Designing a minibinder for a putative bacterial 3-methyladenine DNA glycosylase

Target sequence: MIMKKVPASFFNDDTVMVARNMVGKTLVYESSQGLMAGVIKETEAYTQDDPACHAYLGKQTKRNRAMFESPGTLYIYMIYGMYYCLNFVCEEVGKGCAVLIRELIPTHGMDLMKKNRDCSKDNLLNGPSKLVQAFGISPTLNGCSYDRSPLFVCETPVSSSFLSINHYPRIGISKGVDCLWRFRGE

Starting binder: MEELDEEQFEFLIEYLKEEQKEDYKEFGFEDDDFDLSDEELEEYMWNMFDPDDLYKMYLHWKKLQ

Computed backbone of the complex, before any changes:
């Protein structure tokens, strides 16, 4: 399997454009247990000027420190005490911007994904926490730079099957609700 | 048991609202900037999780009582 990994510079661009441009690409994880991959179906953008962003107005906390690292750095945070969300950091070092991966279409390693999740077998990757669990992504990858990361984004070898990429309000936020920064391949 | 009944789901939503407030506090948000209504949180949970996931969450929070 040969897929063209996008360079770190792919993430050093306007975060909203990066979120849109990630749809239709392939997320690849070269885990110690085996390779897993899926086509990115849905993303969300979070920018430093956005009140829904963890780094709103450049605020750094212990929890969000990874957001200020180099483009493509992994930002992984816990929610609801037991689940995790995966983001790729965007824009220049020192700017707190990121793209959340919300849904994938599985292409490789489905048996391992099923082993890693222990619930509905048919809906492995259709939620931000589901895909992290299915891939077996450890929170210890938080802050891992793109060039050293076993988790990266590739061009899809076959042209995208999506007819369109549409934009919507983001899910699960109470501020910045007018921003149409959720991108979905349909 | 793979699916919550209505009472179990209401229990779960109560704890998730509190957990969400703690998460937002840790991210530095103001207390009133982030509250989803019960209905909004419910819709969000069904968007993010399968019934089995929600049942596991319920057991997790119930155990901590």
């Amino acid at each position: 399997m040969i897929m063209k990994k996008v360079p770190a510079s792919f993430f050093n661009d306007d975060t909203v454009m990066v979120a849109r441009n990630m749809v239709g690409k392939t997320l690849v994880y070269e885990s110690s247990q085996g390779l897993m991959a899926g086509v990115i179906k849905e993303t969300e953008a979070y920018t430093q000027d956005d009140p829904a962003c963890h780094a709103y107005l450049g605020k750094q906390t212990k929890r969000n420190r990874a957001m200020f690292e180099s483009p493509g750095t992994l930002y992984i945070y816990m929610i609801y005490g037991m689940y995790y969300c995966l983001n790729f950091v965007c824009e220049e070092v020192g700017k707190g911007c990121a793209v959340l991966i919300r849904e994938l279409i599985p292409t490789h390693g489905m048996d391992l994904m099923k082993k890693n999740r222990d619930c509905s077998k048919d809906n492995l990757l259709n939620g931000p926490s589901k895909l992290v669990q299915a891939f077996g992504i450890s929170p210890t990858l938080n802050g891992c730079s793109y060039d050293r990361s076993p988790l990266f984004v590739c061009e899809t070898p076959v042209s995208s099957s999506f007819l369109s990429i549409n934009h919507y309000p983001r899910i699960g936020i109470s501020k910045g609700v007018d921003c149409l920064w959720r991108f979905r391949g349909e | 048991m793979e699916e919550l009944d209505e009472e179990q789901f209401e229990f779960l939503i109560e704890y998730l609202k509190e957990e969400q407030k703690e998460d937002y506090k840790e991210f530095g948000f103001e207390d009133d900037d982030f509250d989803l209504s019960d209905e909004e949180l419910e819709e969000y949970m069904w968007n993010m999780f399968d019934p089995d996931d929600l049942y596991k969450m319920y057991l997790h929070w119930k155990k901590l009582q």

Every structure here is computed, and the effect of each sequence change is inferred from those models rather than measured.

1. What happens when the binder's Glu26, in helix 1, changes to Arg? Prediction: the replacement destabilizes the complex. Glu26 forms a salt bridge with the target's Arg63, and arginine would put a like charge there instead. Repulsion is plausible, but the mutant cannot be placed reliably on the target. The starting design remains the parent, the best design so far, on which the next mutant is built.

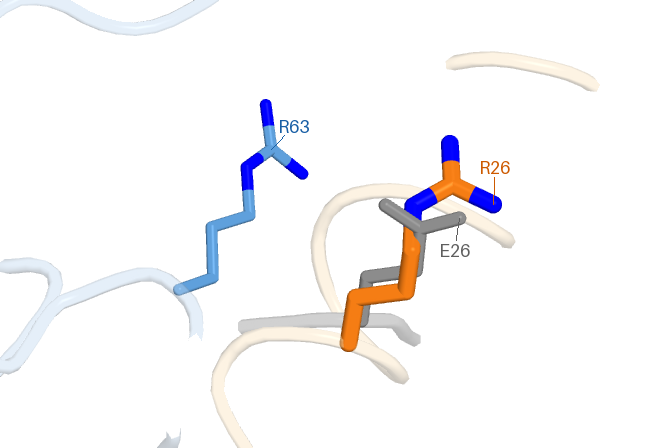
Glu26 to Arg beside the target's Arg63, with the old side chain gray, the new one orange and target residues blue. Throughout, dashed lines are the polar contacts of just the one model drawn; the text follows the consensus of the predictions, so the two can differ.

2. How does helix 1 respond to Gln20 to Arg together with Asp23 to Glu? Prediction: affinity is higher, and this mutant becomes the parent. Gln20 only grazes the target's Tyr80, whereas Arg20 hydrogen-bonds to it and to the backbone of the target's Gly172. Glu23 keeps Asp23's bond to the backbone of Tyr80, trading a salt bridge with the target's Arg63 for packing on its Ile79. Longer reach may help at either position.

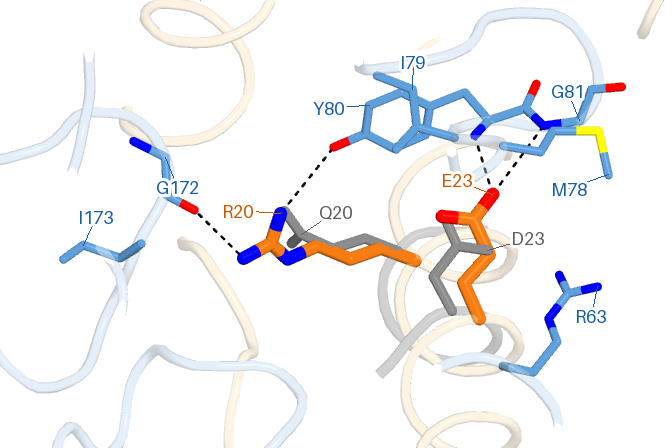
Gln20 to Arg and Asp23 to Glu, with target residues including Arg63, Ile79, Tyr80 and Gly172.

3. What about two binder loop replacements, Asp33 to Glu and Asp50 to Gln? Prediction: the pair destabilizes the complex and is dropped. Position 33 keeps its backbone hydrogen bond to the target's Ser174. Asp50 forms salt bridges with the target's Arg117 and Lys130, while neutral Gln50 bonds to its Asn123 instead. The lost charge is a likely cause, though neither replacement is tried alone.

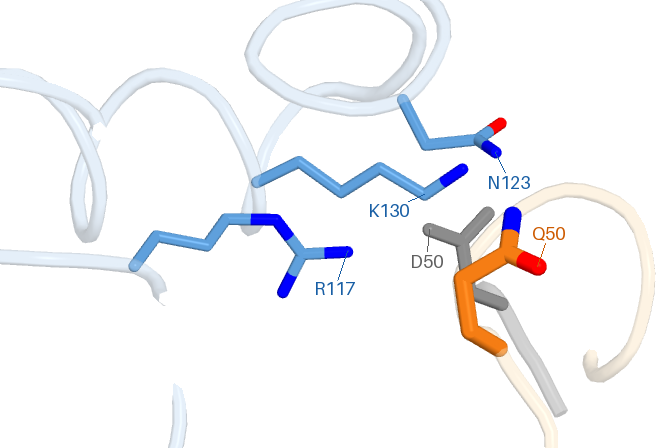
Asp50 to Gln, with the target's Arg117, Asn123 and Lys130.

4. Suppose the binder's Arg20 changes to Leu? Prediction: affinity is lower, so arginine stays. Leucine cannot make arginine's hydrogen bonds to the target's Tyr80 and Gly172, and only brushes Ile79 and Tyr80. Since glutamine also makes little contact here, the position seems to suit a long hydrogen-bond donor.

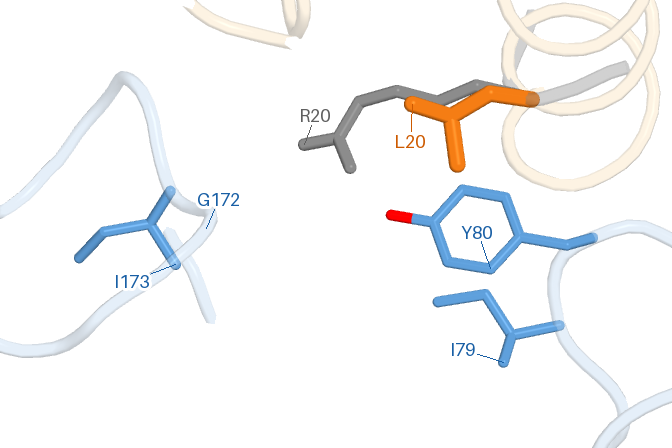
Arg20 to Leu, with the target's Ile79, Tyr80, Gly172 and Ile173.

5. What follows from Phe49 to Leu, in the binder loop after helix 2? Prediction: the complex is less stable, and the parent stands. Phe49 rests against the target's Tyr80, Tyr83 and Ser129. Leucine is hydrophobic too, but may be too small to replace a flat ring among tyrosines. The mutant's placement is too uncertain to confirm this.

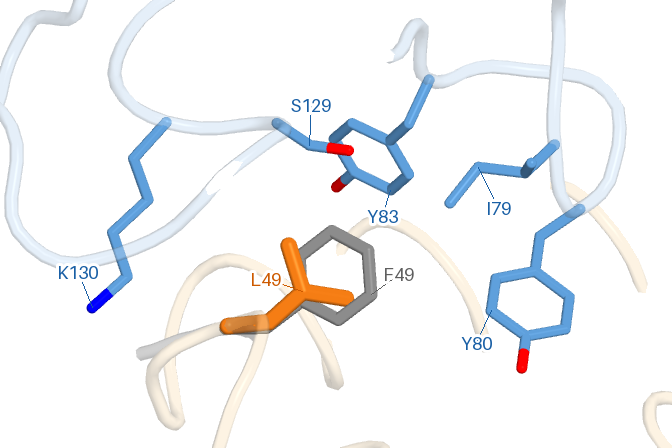
Phe49 to Leu, with target residues including Tyr80, Tyr83 and Ser129.

6. And if the binder takes both Phe27 to Gln and Phe49 to Glu? Prediction: affinity is lower, and neither is kept. Phe27, in helix 1, lies against the target's His54, Arg63 and Asn64, so rings at two separate patches give way to polar side chains. No dependable binding arrangement emerges, and the two effects cannot be separated.

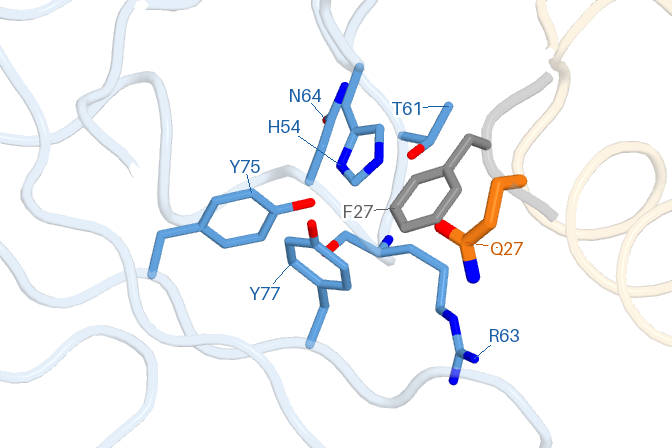
Phe27 to Gln laid onto the parent's pose, with target residues including His54, Arg63 and Asn64.

7. What does Phe49 to Glu do alone? Prediction: it destabilizes the complex, so the binder keeps Phe49. Glutamate makes only marginal contact with the target's Tyr80 and loses Tyr83 and Ser129. Elsewhere, the binder's Lys56 comes close to the like charge of the target's Arg117, and the binder's Tyr44 leaves Tyr80. With the leucine result, this suggests that the aromatic ring helps seat the interface.

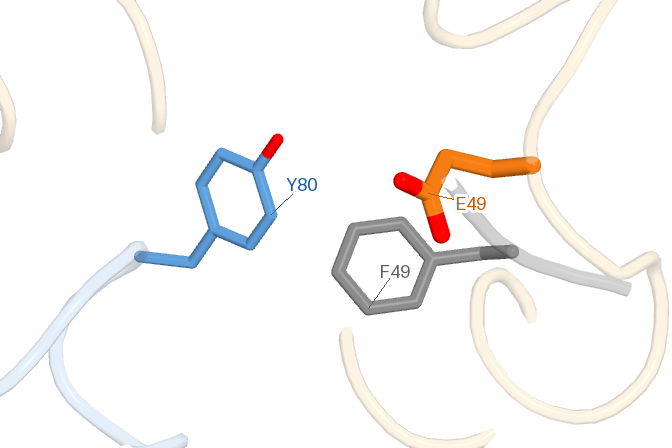
Phe49 to Glu beside the target's Tyr80, with the old binder laid onto the new pose.

8. How does Tyr44 to His fare in the binder's helix 2? Prediction: it stabilizes the complex, giving a new parent. Histidine keeps tyrosine's packing on the target's Tyr80, Ile171 and Gly172 and adds a hydrogen bond to Tyr80. The binder's Arg20 and Leu41 now also pack against that tyrosine. A smaller ring with polar nitrogens may allow a closer fit.

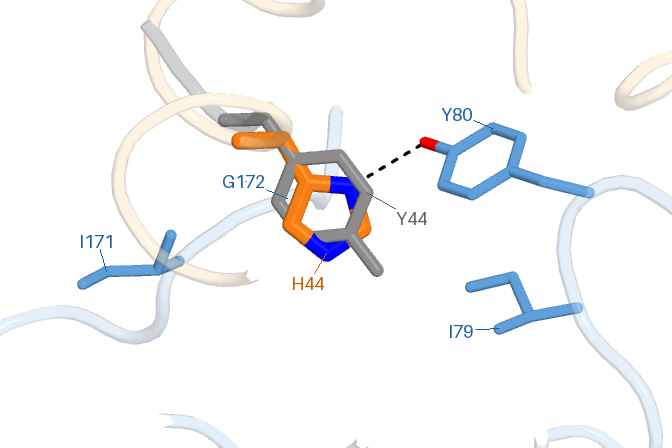
Tyr44 to His, with the target's Ile79, Tyr80, Ile171 and Gly172.

9. In the same helix, what comes of Glu40 to Gly? Prediction: affinity is lower, and Glu40 is retained. Neither residue touches the target consistently, but the binder's nearby Leu36 loses its packing on the target's Gly172 and Ser174. Glycine tends to weaken helices, so it may loosen this segment.

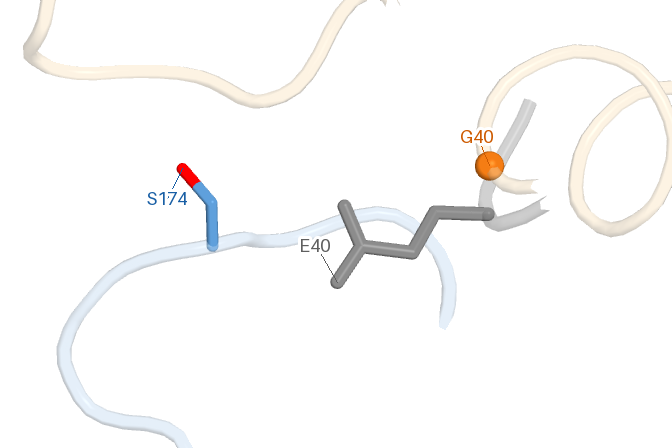
Glu40 to Gly, with the target's Ser174.

10. What if Glu23 to Ser in helix 1 accompanies Asp53 to Asn in helix 3? Prediction: together they destabilize the complex, leaving the parent in place. Short Ser23 loses glutamate's packing on the target's Ile79 and its hydrogen bonds to the backbone of Tyr80 and Gly81. Asn53 keeps a backbone bond to the target's Tyr83, but swaps a salt bridge with Arg117 for hydrogen bonds to Arg117 and Gln133. Lost reach, lost charge or both could be responsible.

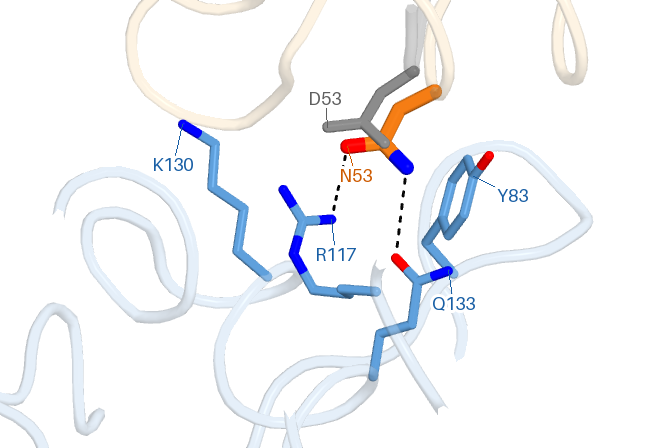
Asp53 to Asn, with the target's Tyr83, Arg117, Lys130 and Gln133.

11. What is the effect of Leu16 to Ala in helix 1 with Asn47 to Ser in helix 2? Prediction: affinity is much higher, and both pass into the parent. Ala16 packs on the target's Tyr80 as leucine does. Ser47, like asparagine, hydrogen-bonds to the target's Arg102 and touches its Ile171. These unchanged contacts do not explain the large gain. Smaller side chains may relieve crowding, but neither replacement can be credited alone.

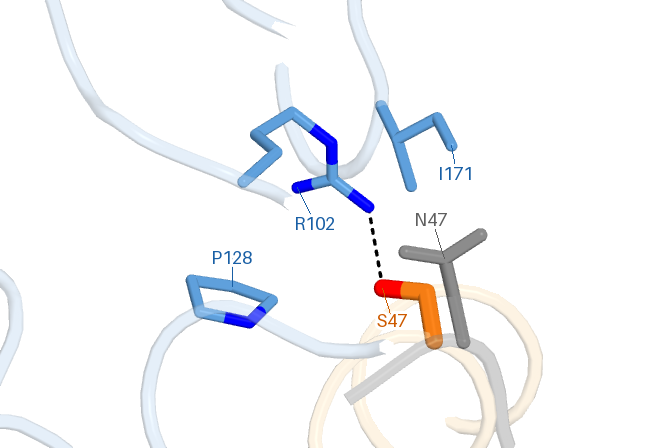
Asn47 to Ser, with the target's Arg102, Pro128 and Ile171.

12. What of Ser37 to Thr, just before the binder's helix 2? Prediction: affinity is about the same, and serine stays. Neither small hydroxyl side chain makes lasting contact with the target, so the extra methyl group probably has little to act on.

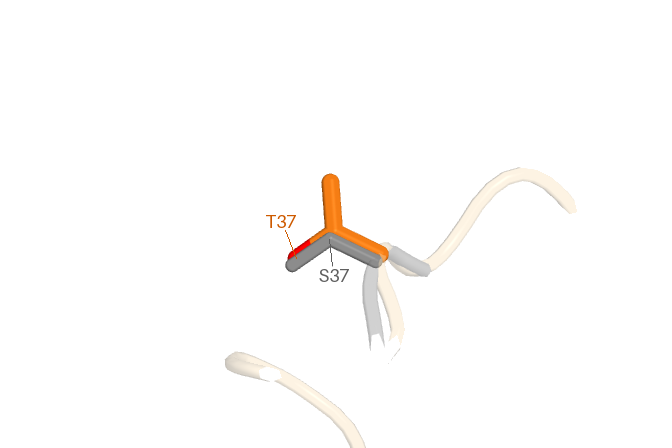
Ser37 to Thr, with no target residue near enough to draw.

13. How does the binder fare with Asp33 to Ile in its loop and Trp46 to Lys in helix 2? Prediction: the complex is destabilized, and both are discarded. In this parent, Asp33 only skims the target's Ser174 and Lys175, while Ile33 makes a backbone hydrogen bond to the former and packs on the latter. Position 46 has no regular target contact either way. The contacts leave the loss unexplained, though tryptophan might support the binder's own fold.

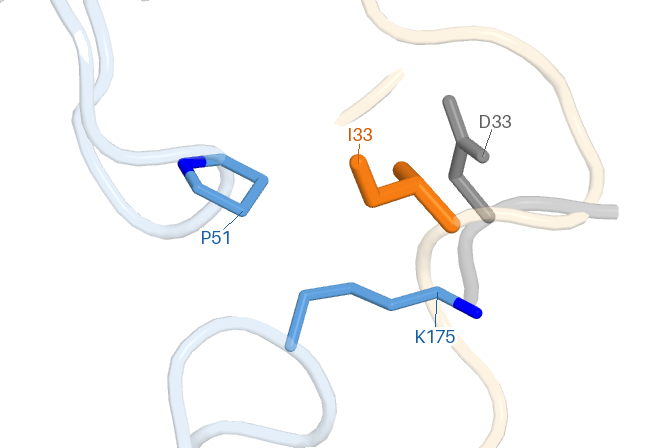
Asp33 to Ile, with the target's Pro51 and Lys175.

14. Suppose Phe27 to Leu is combined with Met45 to Gln in helix 2? Prediction: affinity is lower, and the parent is unchanged. Leu27 still meets the target's His54, Arg63 and Asn64, and Gln45 still meets its Tyr80, though with a more polar side chain. The binder's Glu26 loses packing on Arg63, and its Asp35 loses a salt bridge with the target's Lys175. The fit may shift, but it is unclear which replacement is responsible.

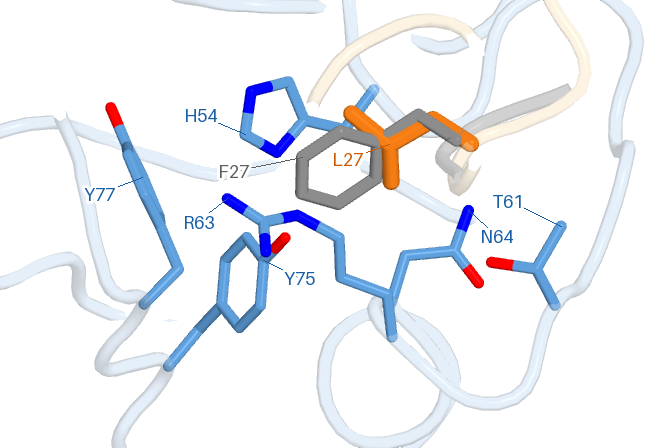
Phe27 to Leu, with target residues including His54, Arg63 and Asn64.

15. What happens with Asp38 to Tyr in the binder's helix 2? Prediction: stability is essentially unchanged, and Asp38 remains. Neither side chain settles against the target, which probably explains why such a different chemistry matters so little.

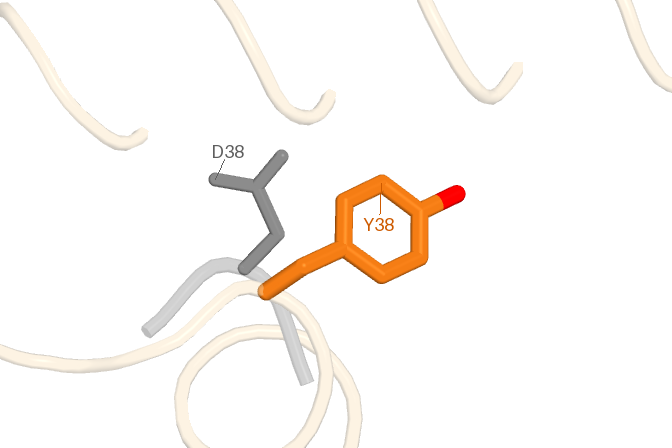
Asp38 to Tyr, with no target residue within drawing range.

16. And Trp61 to Tyr, in the binder's helix 3? Prediction: it stabilizes the complex and joins the parent. Tryptophan packs on the target's Tyr80, whereas tyrosine hydrogen-bonds to that residue's backbone. The binder's Phe27 also gains contact with the target's Tyr77. A slimmer ring tipped with a hydroxyl may better suit this exposed loop backbone.

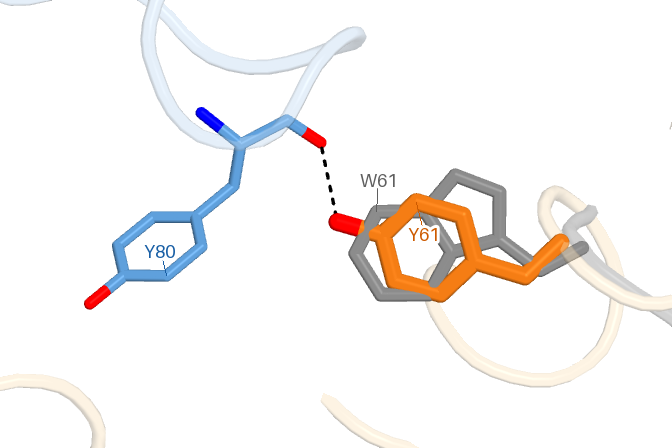
Trp61 to Tyr beside the target's Tyr80.

17. One helical turn earlier, what does Met57 to Leu do? Prediction: affinity stays much as it is, and methionine is kept. Both pack against the target's Tyr80, Met82 and Tyr83, suggesting that either medium-sized hydrophobic side chain can cover this patch.

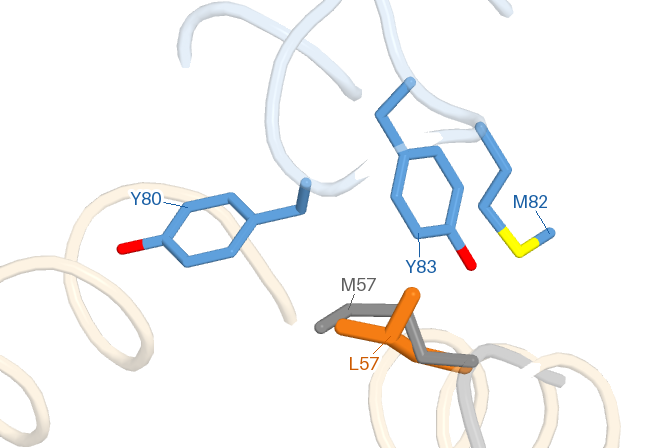
Met57 to Leu, with the target's Tyr80, Met82 and Tyr83.

18. What results when the binder takes Phe27 to Met and Asp50 to Glu? Prediction: the complex is about as stable, so the parent stands. Met27 keeps the target's His54 and gains Ala52, giving up Arg63, Asn64 and Tyr77. Glu50 retains the salt bridge with the target's Lys130 but not the one with Arg117. The binder's Glu19 gains hydrogen bonds to the backbone of the target's Tyr80 and Gly81, which may offset these losses.

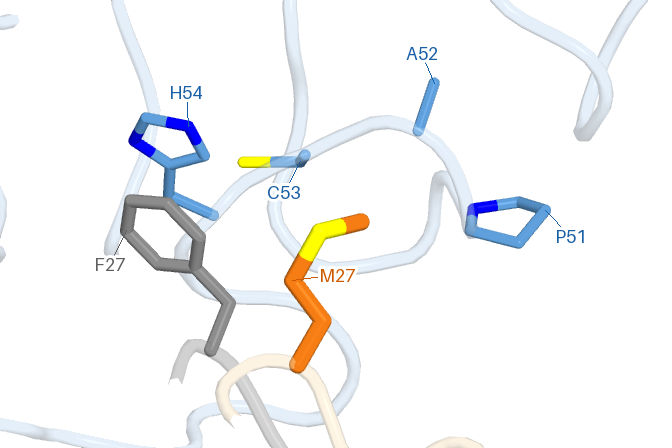
Phe27 to Met, with the old binder laid onto the new pose and the target's Pro51, Ala52, Cys53 and His54.

The best design is mutant 16, with a confidently modelled interface and much higher predicted affinity than the start. It carries Leu16 to Ala, Gln20 to Arg, Asp23 to Glu, Tyr44 to His, Asn47 to Ser and Trp61 to Tyr.

Final binder: MEELDEEQFEFLIEYAKEERKEEYKEFGFEDDDFDLSDEELEEHMWSMFDPDDLYKMYLHYKKLQ

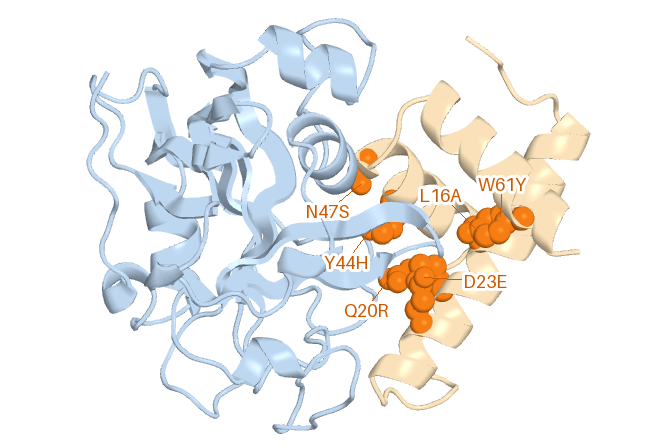
The final complex, with the target pale blue, the binder pale orange and side chains that differ from the start as orange spheres.

What, then, does this target want? The predictions favor surrounding its Tyr80 loop with all three binder helices. Packing comes from aromatic Phe49 and from methionine or leucine at binder position 57, while Glu23, His44 and Tyr61 supply hydrogen bonds. Long Arg20 is favored, though in the final model it packs rather than hydrogen-bonds. Small residues at binder positions 16 and 47 are favored as a pair.

Around that center, the predictions favor acidic binder residues facing the target's basic ones: Glu26 at Arg63, Asp53 at Arg117, and an acid at position 50 by Lys130, although only the first is tested alone. The binder's Phe27 covers the target's His54 patch, with methionine tolerated alongside Glu50. The models argue against arginine at binder position 26, leucine at 20, glycine at 40 and losing the ring at 49, while the replacements tried at 37 and 38, away from the target, make little difference.